# Shaping a minibinder against a Jiangella nuclear transport factor 2 family protein

Target sequence (possibly one domain of the protein): MSVARRATAVAAMLLLAACGGGGGSDPESPSPSPPLTTEPALTAPPSLTPEEQAEADIQATFEQLIAAWDDFKANASDFVDDAAADPAWNFALVESELRMLDEAQIEFLNSTNAFINSEVEQVGRTLIAAFDVHDVTFDQDRSARAHGNACLDLRGLSFVAYDGSPAELPAEPSSYQRWTLEVTFIPNREGWFLTKAAVEVTGACP

Starting binder sequence: MKFSESFLESIKYFKKSIPPEVLEELIEILKGADDKTFDEIAEEIFEWAEKNGLNAFLAKLILYLIKNR

Here is the predicted structure of the unmutated complex.
Amino acid sequence: MSVARRATAVAAMLLLAACGGGGGSDPESPSPSPPLTTEPALTAPPSLTPEEQAEADIQATFEQLIAAWDDFKANASDFVDDAAADPAWNFALVESELRMLDEAQIEFLNSTNAFINSEVEQVGRTLIAAFDVHDVTFDQDRSARAHGNACLDLRGLSFVAYDGSPAELPAEPSSYQRWTLEVTFIPNREGWFLTKAAVEVTGACP
Amino acid sequence: MKFSESFLESIKYFKKSIPPEVLEELIEILKGADDKTFDEIAEEIFEWAEKNGLNAFLAKLILYLIKNR
Repeated sequence: MSVARRATAVAAMLLLAACGGGGGSDPESPSPSPPLTTEPALTAPPSLTPEEQAEADIQATFEQLIAAWDDFKANASDFVDDAAADPAWNFALVESELRMLDEAQIEFLNSTNAFINSEVEQVGRTLIAAFDVHDVTFDQDRSARAHGNACLDLRGLSFVAYDGSPAELPAEPSSYQRWTLEVTFIPNREGWFLTKAAVEVTGACP
Repeated sequence: MKFSESFLESIKYFKKSIPPEVLEELIEILKGADDKTFDEIAEEIFEWAEKNGLNAFLAKLILYLIKNR
């Protein structure tokens, strides 16, 4: 789900700002121009509320996390090569792309280790079929907290062994996952971080 | 390097990947690390992982947490 499509919907609502701009009344002379011209198209749309901005930022962060996880799983053999003795290369992806703290961080690391132990690579990308944020709370120190729900569609995924041959996994790739999220905005890191995630396999997205 | 009790408690979240007695060995390595550099601790953690038949990738993940604590 693209943030740009959400921004387009907001822009459509912002075009209702013509009601606030005053109603110029150009007399209709011999059709030289359309009905009343109000504000120019270059007028900036109204800003998002703090809650709406937080929701957009959290969704973008979650989309980046899932994309980075897909990239890790698609290239998992790169993390097991004997020549990969430098731990710093493993961390560039994790530090720059994965914004996680606390319980969520370690549970994610456990999951990446389990995936490495399965000796496969992912083909295809995870789709985020549904995402919402609720209970946004702003604190006095400019930090913030929120909860989120996501439904991930895994049906487009398949897996190959490191030699590229098809791999058999116990779980069917046609399943969905429901994620229940807790997130925190860290002002001196200028970003949202996942602090808790609960993941359930489900038969459908809402 | 010195590790807080809260950091040592967070390491216990690796119980899904590390058997309990092996995890306690890791905790003891970290408790004994007061006068050690990151490189000295890294060497001990890689040796600990190899001794216990753990994937070197897991050792790298633990070192990531240590470096970024």

The site on this nuclear transport factor 2 family protein centers on a helical stretch from target Glu103 to Asn117, where hydrophobic Ile106, Leu109 and Ile116 lie among polar Gln105, Asn110 and Asn113. Target Phe72, Phe79, Trp89, Val94 and a loop carrying Asp82 to Ala84 lie alongside. The 69-residue binder meets this surface with helices 1 and 4 and the loop before helix 4.

All structures and binding effects here are computed by a model, not measured. Each design mutates the best binder so far, the incumbent, and is compared with it.

## The start of helix 4

Binder Ala56 has no steady contact with the target. What follows from mutating alanine 56 to lysine?

Prediction: The design ranks higher and becomes the incumbent. Lys56 packs against target Asp82 and forms a salt bridge with it. The longer, positive side chain probably helps by reaching an acidic loop that alanine cannot.

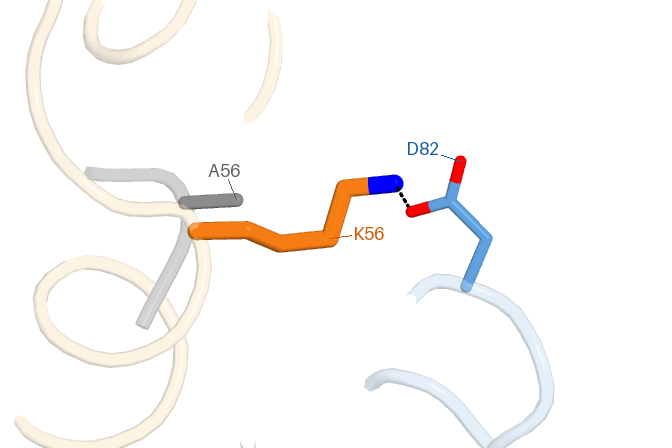
Alanine 56 to lysine beside target Asp82, with the old side chain in gray, the new one in orange and target residues in blue. Here and below, any dashes link polar atoms that lie close in one sampled model; the discussion ignores those that don't recur across predictions.

## Helix 1 against target Ile106

Binder Tyr13 rests on target Glu103 and Ile106 and hydrogen-bonds through its backbone to Asn110, while binder Leu63 makes no lasting target contact. What if tyrosine 13 to leucine is combined with leucine 63 to isoleucine?

Prediction: The pair is predicted to be beneficial, and both mutations carry forward. Leu13 keeps the tyrosine's contacts and Ile63 stays off the interface, so the contacts do not explain the gain, and neither mutation can be credited alone.

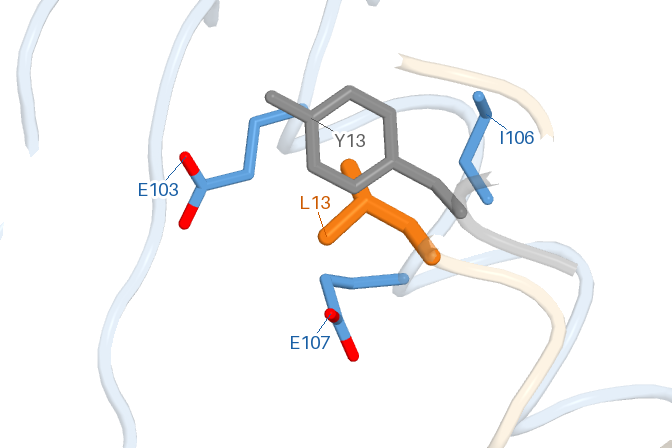
Tyrosine 13 to leucine, with target Glu103, Ile106 and Glu107.

With binder Leu13 now on target Glu103 and Ile106, how does leucine 13 to arginine fare?

Prediction: Predicted affinity falls sharply, and Leu13 stays. The model cannot place this binder reliably. Despite the acidic residues nearby, covering target Ile106 seems to call for an uncharged side chain such as leucine or tyrosine.

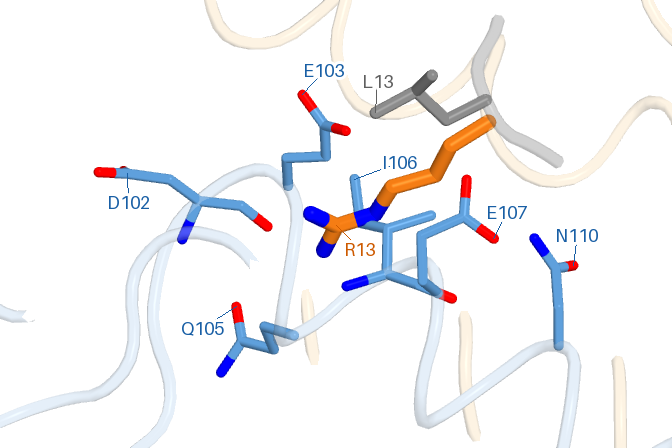
Leucine 13 to arginine, overlaid on the incumbent's pose near target Glu103, Ile106 and Glu107.

## Helix 4 around target Asn113

Binder Leu58 lies against target Asn113. What does leucine 58 to isoleucine do?

Prediction: It ranks lower and is dropped. Ile58 still touches Asn113, but binder Lys16 loses its packing on target Asn110. Branching next to the backbone may suit this helix less well and shift the fit.

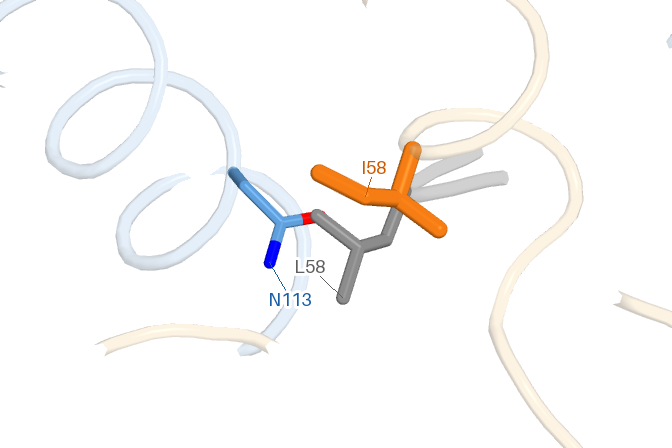
Leucine 58 to isoleucine beside target Asn113.

Binder Phe57 nestles among target Phe72, Phe79, Thr112, Asn113 and Ile116. What is the effect of phenylalanine 57 to histidine?

Prediction: The mutation is predicted to destabilize the complex, so Phe57 remains. His57 keeps Ile116 and picks up Trp89 but leaves the other target partners. A smaller, more polar ring probably fills this largely hydrophobic pocket less well.

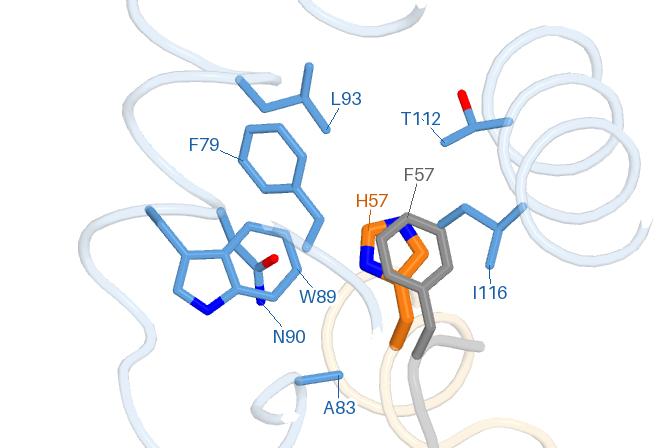
Phenylalanine 57 to histidine, with target Phe79, Trp89, Thr112 and Ile116.

## Helix 1 beside target Ile106 and Glu107

Binder Ser10 only grazes target Ile106. What comes of serine 10 to isoleucine?

Prediction: The design ranks far lower and is set aside. No dependable pose emerges, so the cause is uncertain. A bulky, branched, wholly nonpolar side chain may be hard to fit at this partly polar edge.

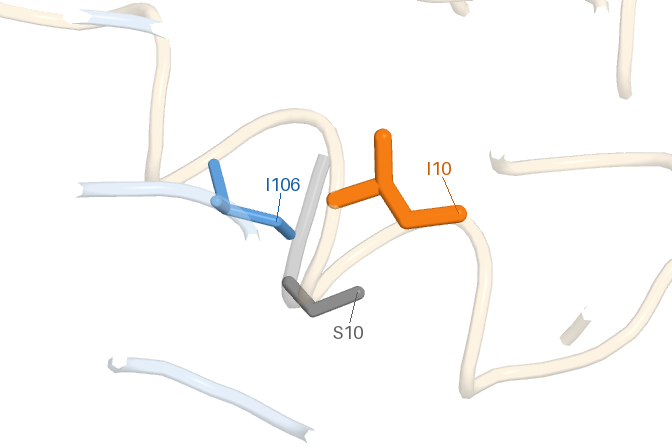
Serine 10 to isoleucine, overlaid on the incumbent's pose beside target Ile106.

Starting from the same faint contact with target Ile106, what about serine 10 to threonine?

Prediction: This is predicted to be neutral, and the incumbent keeps Ser10. Thr10 packs on Ile106 while retaining a hydroxyl, but binder Tyr64 loses contact with target Glu95. The gain and loss may offset each other.

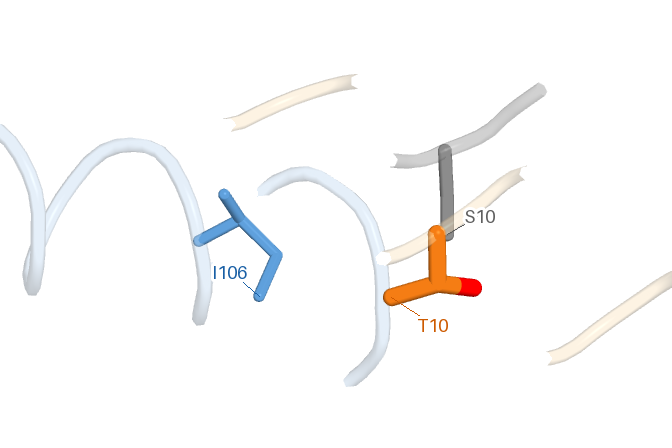
Serine 10 to threonine beside target Ile106.

Binder Lys16 packs on target Glu107 and Asn110 and makes a salt bridge with Glu107. How does the complex respond to lysine 16 to glycine?

Prediction: It is predicted to be strongly destabilized, with no trustworthy binding pose, and Lys16 stays. Glycine removes both the charge and the packing surface, and may also loosen helix 1.

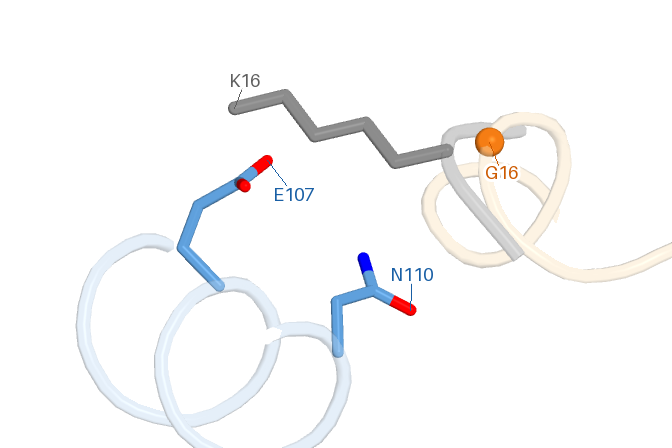
Lysine 16 to glycine, with target Glu107 and Asn110.

## The Phe57 pocket and its rim

Binder Phe57 contacts target Phe72, Phe79, Thr112, Asn113 and Ile116. What happens with phenylalanine 57 to leucine?

Prediction: Predicted affinity falls steeply, and the mutation is discarded. Leu57 holds on to Ile116 alone. Since leucine does worse than histidine, hydrophobicity seems insufficient here, and the reach and flat face of a ring probably matter.

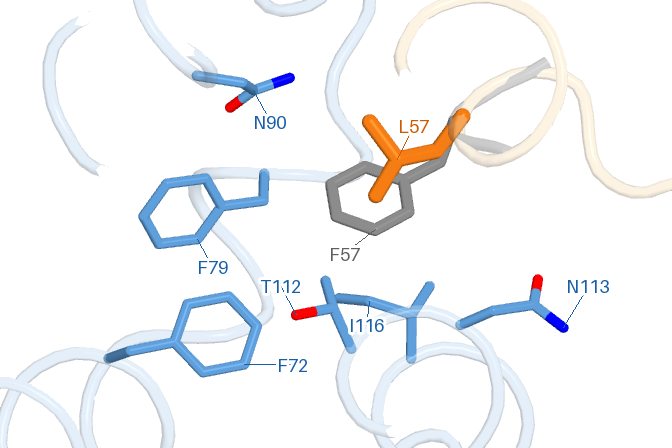
Phenylalanine 57 to leucine, with target Phe72, Phe79, Thr112, Asn113 and Ile116.

Next door, binder Leu58 leans on target Asn113. Where does leucine 58 to arginine rank?

Prediction: It ranks far lower, with its placement unresolved, so Leu58 remains. A long, charged side chain may disrupt snug packing that is sensitive even to the change to isoleucine.

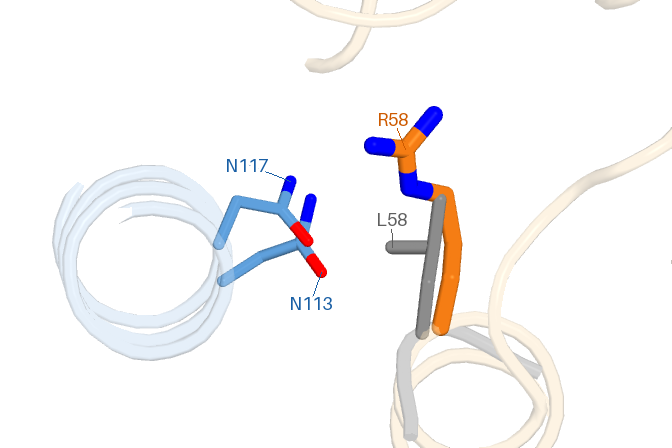
Leucine 58 to arginine, overlaid on the incumbent's pose near target Asn113 and Asn117.

Binder Asn55, in the loop before helix 4, hydrogen-bonds to target Asn117. What does asparagine 55 to leucine bring?

Prediction: The mutation is predicted to be strongly deleterious and is not kept. The model settles on no clear pose. Leucine is similar in size, but its side chain cannot hydrogen-bond, which may account for the loss.

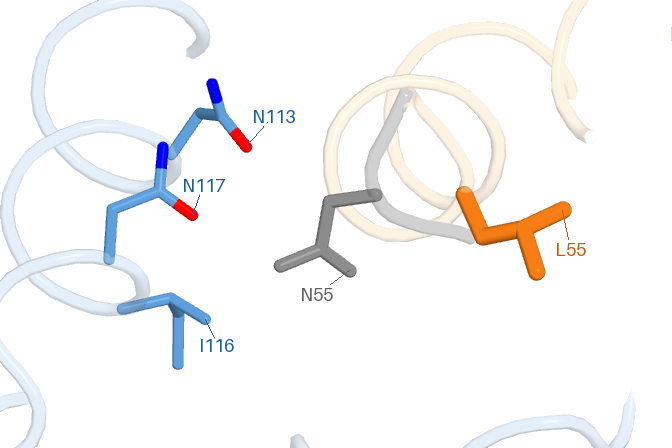
Asparagine 55 to leucine, overlaid on the incumbent's pose near target Asn113, Ile116 and Asn117.

At that same link to target Asn117, how does asparagine 55 to glutamate compare?

Prediction: Predicted affinity again falls a long way, the pose is uncertain, and Asn55 stays. Glutamate is polar, but it is longer and charged and cannot donate a side-chain hydrogen bond. Both replacements suggest a need for asparagine's short, neutral amide.

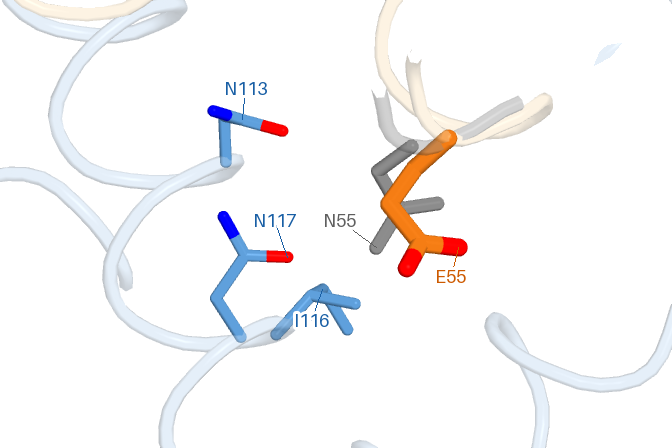
Asparagine 55 to glutamate, with target Asn113, Ile116 and Asn117.

## The polar edges of helix 1

Binder Ser10 still just brushes target Ile106. What is the result of serine 10 to lysine?

Prediction: Predicted affinity rises, and this design takes over as incumbent. Lys10 packs on Ile106 and hydrogen-bonds to target Gln105, although binder Leu13 loses target Glu103 and binder Lys16 loses target Asn110. Unlike isoleucine or threonine, lysine has a flexible stem that can apparently lie on Ile106 while its tip reaches a polar partner.

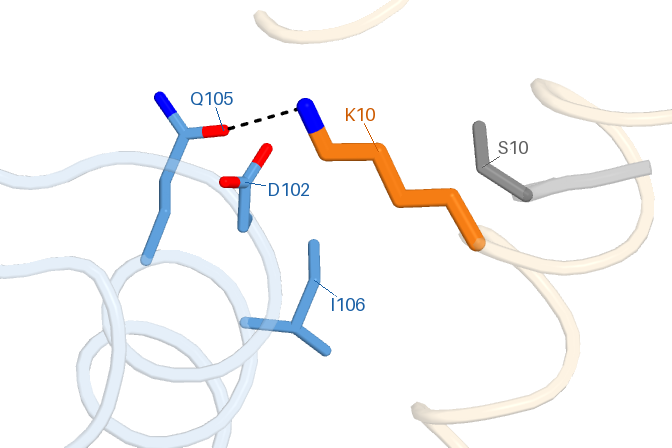
Serine 10 to lysine, with target Asp102, Gln105 and Ile106.

In this incumbent, binder Lys16 packs on target Glu107 and forms a salt bridge with it. What changes with lysine 16 to arginine?

Prediction: The design ranks lower, leaving Lys16 in place. Arg16 keeps the salt bridge and packs on target Asn110 instead, while binder Lys60 loses a hydrogen bond to the backbone of target Ala84. Charge alone seems insufficient, and the broader tip may shift how the binder sits.

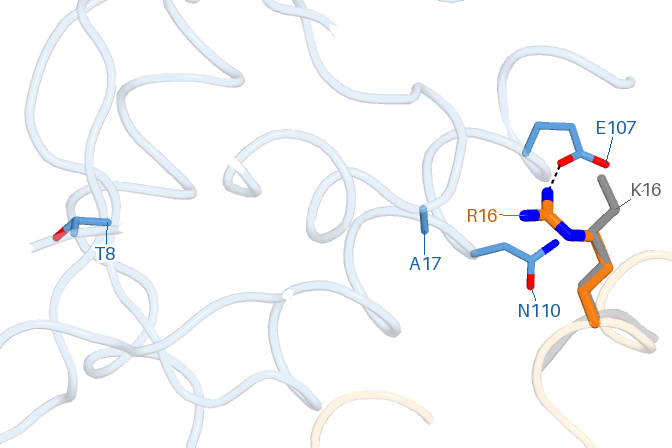
Lysine 16 to arginine, with target Glu107 and Asn110 among the residues drawn.

## The hydrophobic face of helix 4

Binder Phe57 now touches target Phe91 as well as Phe72, Phe79, Thr112, Asn113 and Ile116. How does phenylalanine 57 to threonine turn out?

Prediction: A large destabilization is predicted, without a reliable pose, and Phe57 is retained. Small, polar threonine probably leaves the pocket mostly empty, consistent with the losses for histidine and leucine.

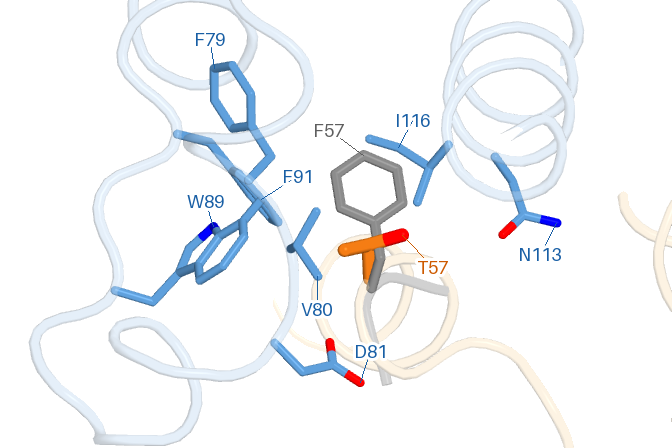
Phenylalanine 57 to threonine, overlaid on the incumbent's pose near target Phe79, Trp89, Phe91 and Ile116.

One turn along, binder Leu61 sits on target Phe91 and Leu109. What does the model make of leucine 61 to phenylalanine?

Prediction: It ranks far lower and is rejected. The model cannot dock it with confidence. A rigid ring may be too large for a space that leucine already fills.

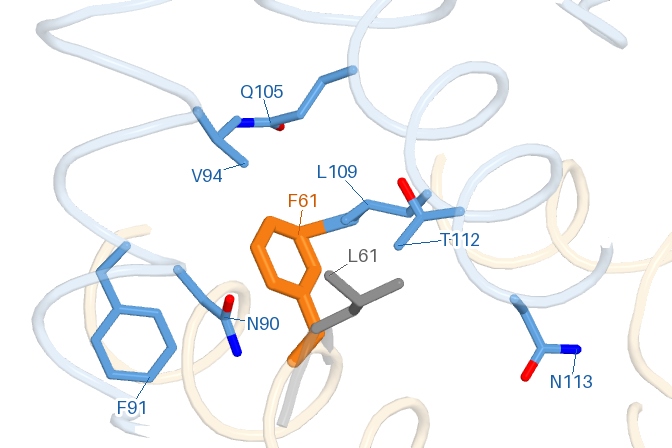
Leucine 61 to phenylalanine, with target Phe91, Val94, Leu109 and Thr112.

Binder Leu65 contacts target Ile106 and Leu109. What follows from leucine 65 to valine?

Prediction: The mutation is predicted to stabilize the complex and joins the incumbent. Val65 keeps Ile106 and gives up Leu109, while binder Lys16 regains target Asn110. The shorter side chain may let the helices settle better, though the contacts alone do not establish this.

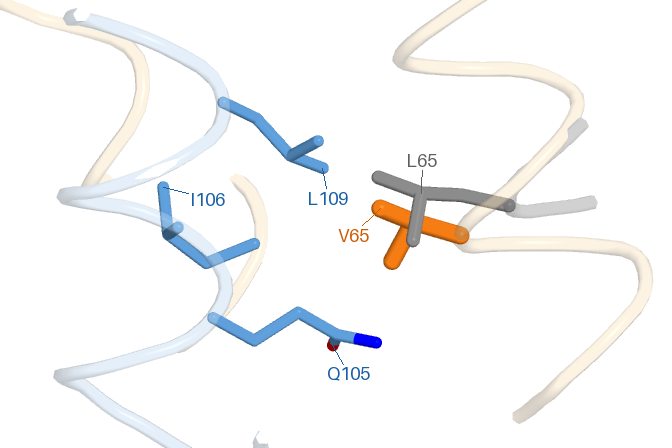
Leucine 65 to valine, with target Gln105, Ile106 and Leu109.

## What this target asks of a binder

The best design carries Lys10, Leu13, Lys56, Ile63 and Val65. It ranks far higher than the start, and its interface is predicted with confidence.

Final binder sequence: MKFSESFLEKIKLFKKSIPPEVLEELIEILKGADDKTFDEIAEEIFEWAEKNGLNKFLAKLIIYVIKNR

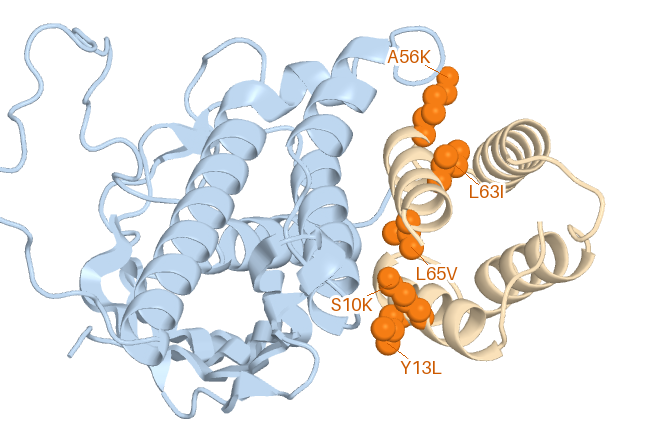
The whole final complex, with the target in pale blue, the binder in pale orange and side chains that differ from the start as orange spheres.

The predictions favor a closely fitted hydrophobic center. Binder position 57 needs a large aromatic ring, with phenylalanine the best of those tried in the pocket by target Phe72, Phe79 and Ile116. Leucine is preferred at binder position 58, against target Asn113, and at 61, against Leu109. The smaller valine suits position 65, joining binder Leu13 in covering target Ile106. Binder Phe14 also packs on Ile106 and Leu109 but is never varied.

Around this center, the predictions favor specific polar side chains: binder Asn55 for target Asn117, and lysines at binder positions 10, 16 and 56. Lys10 hydrogen-bonds to target Gln105. In the final model, Lys16 packs on target Asn110 and Lys56 on Ala84 without their earlier salt bridges, so those charge pairs may not be essential. Binder Ser17 and Lys60, both unvaried, hydrogen-bond to target Asn110 and the Ala83 backbone respectively.

The binder mutations that the predictions most clearly warn against are arginine at 13 or 58, isoleucine at 10, glycine at 16, leucine or glutamate at 55, a non-aromatic residue at 57 and phenylalanine at 61. Even conservative swaps at 16 and 58 lower predicted affinity, suggesting that shape matters here as well as chemical class.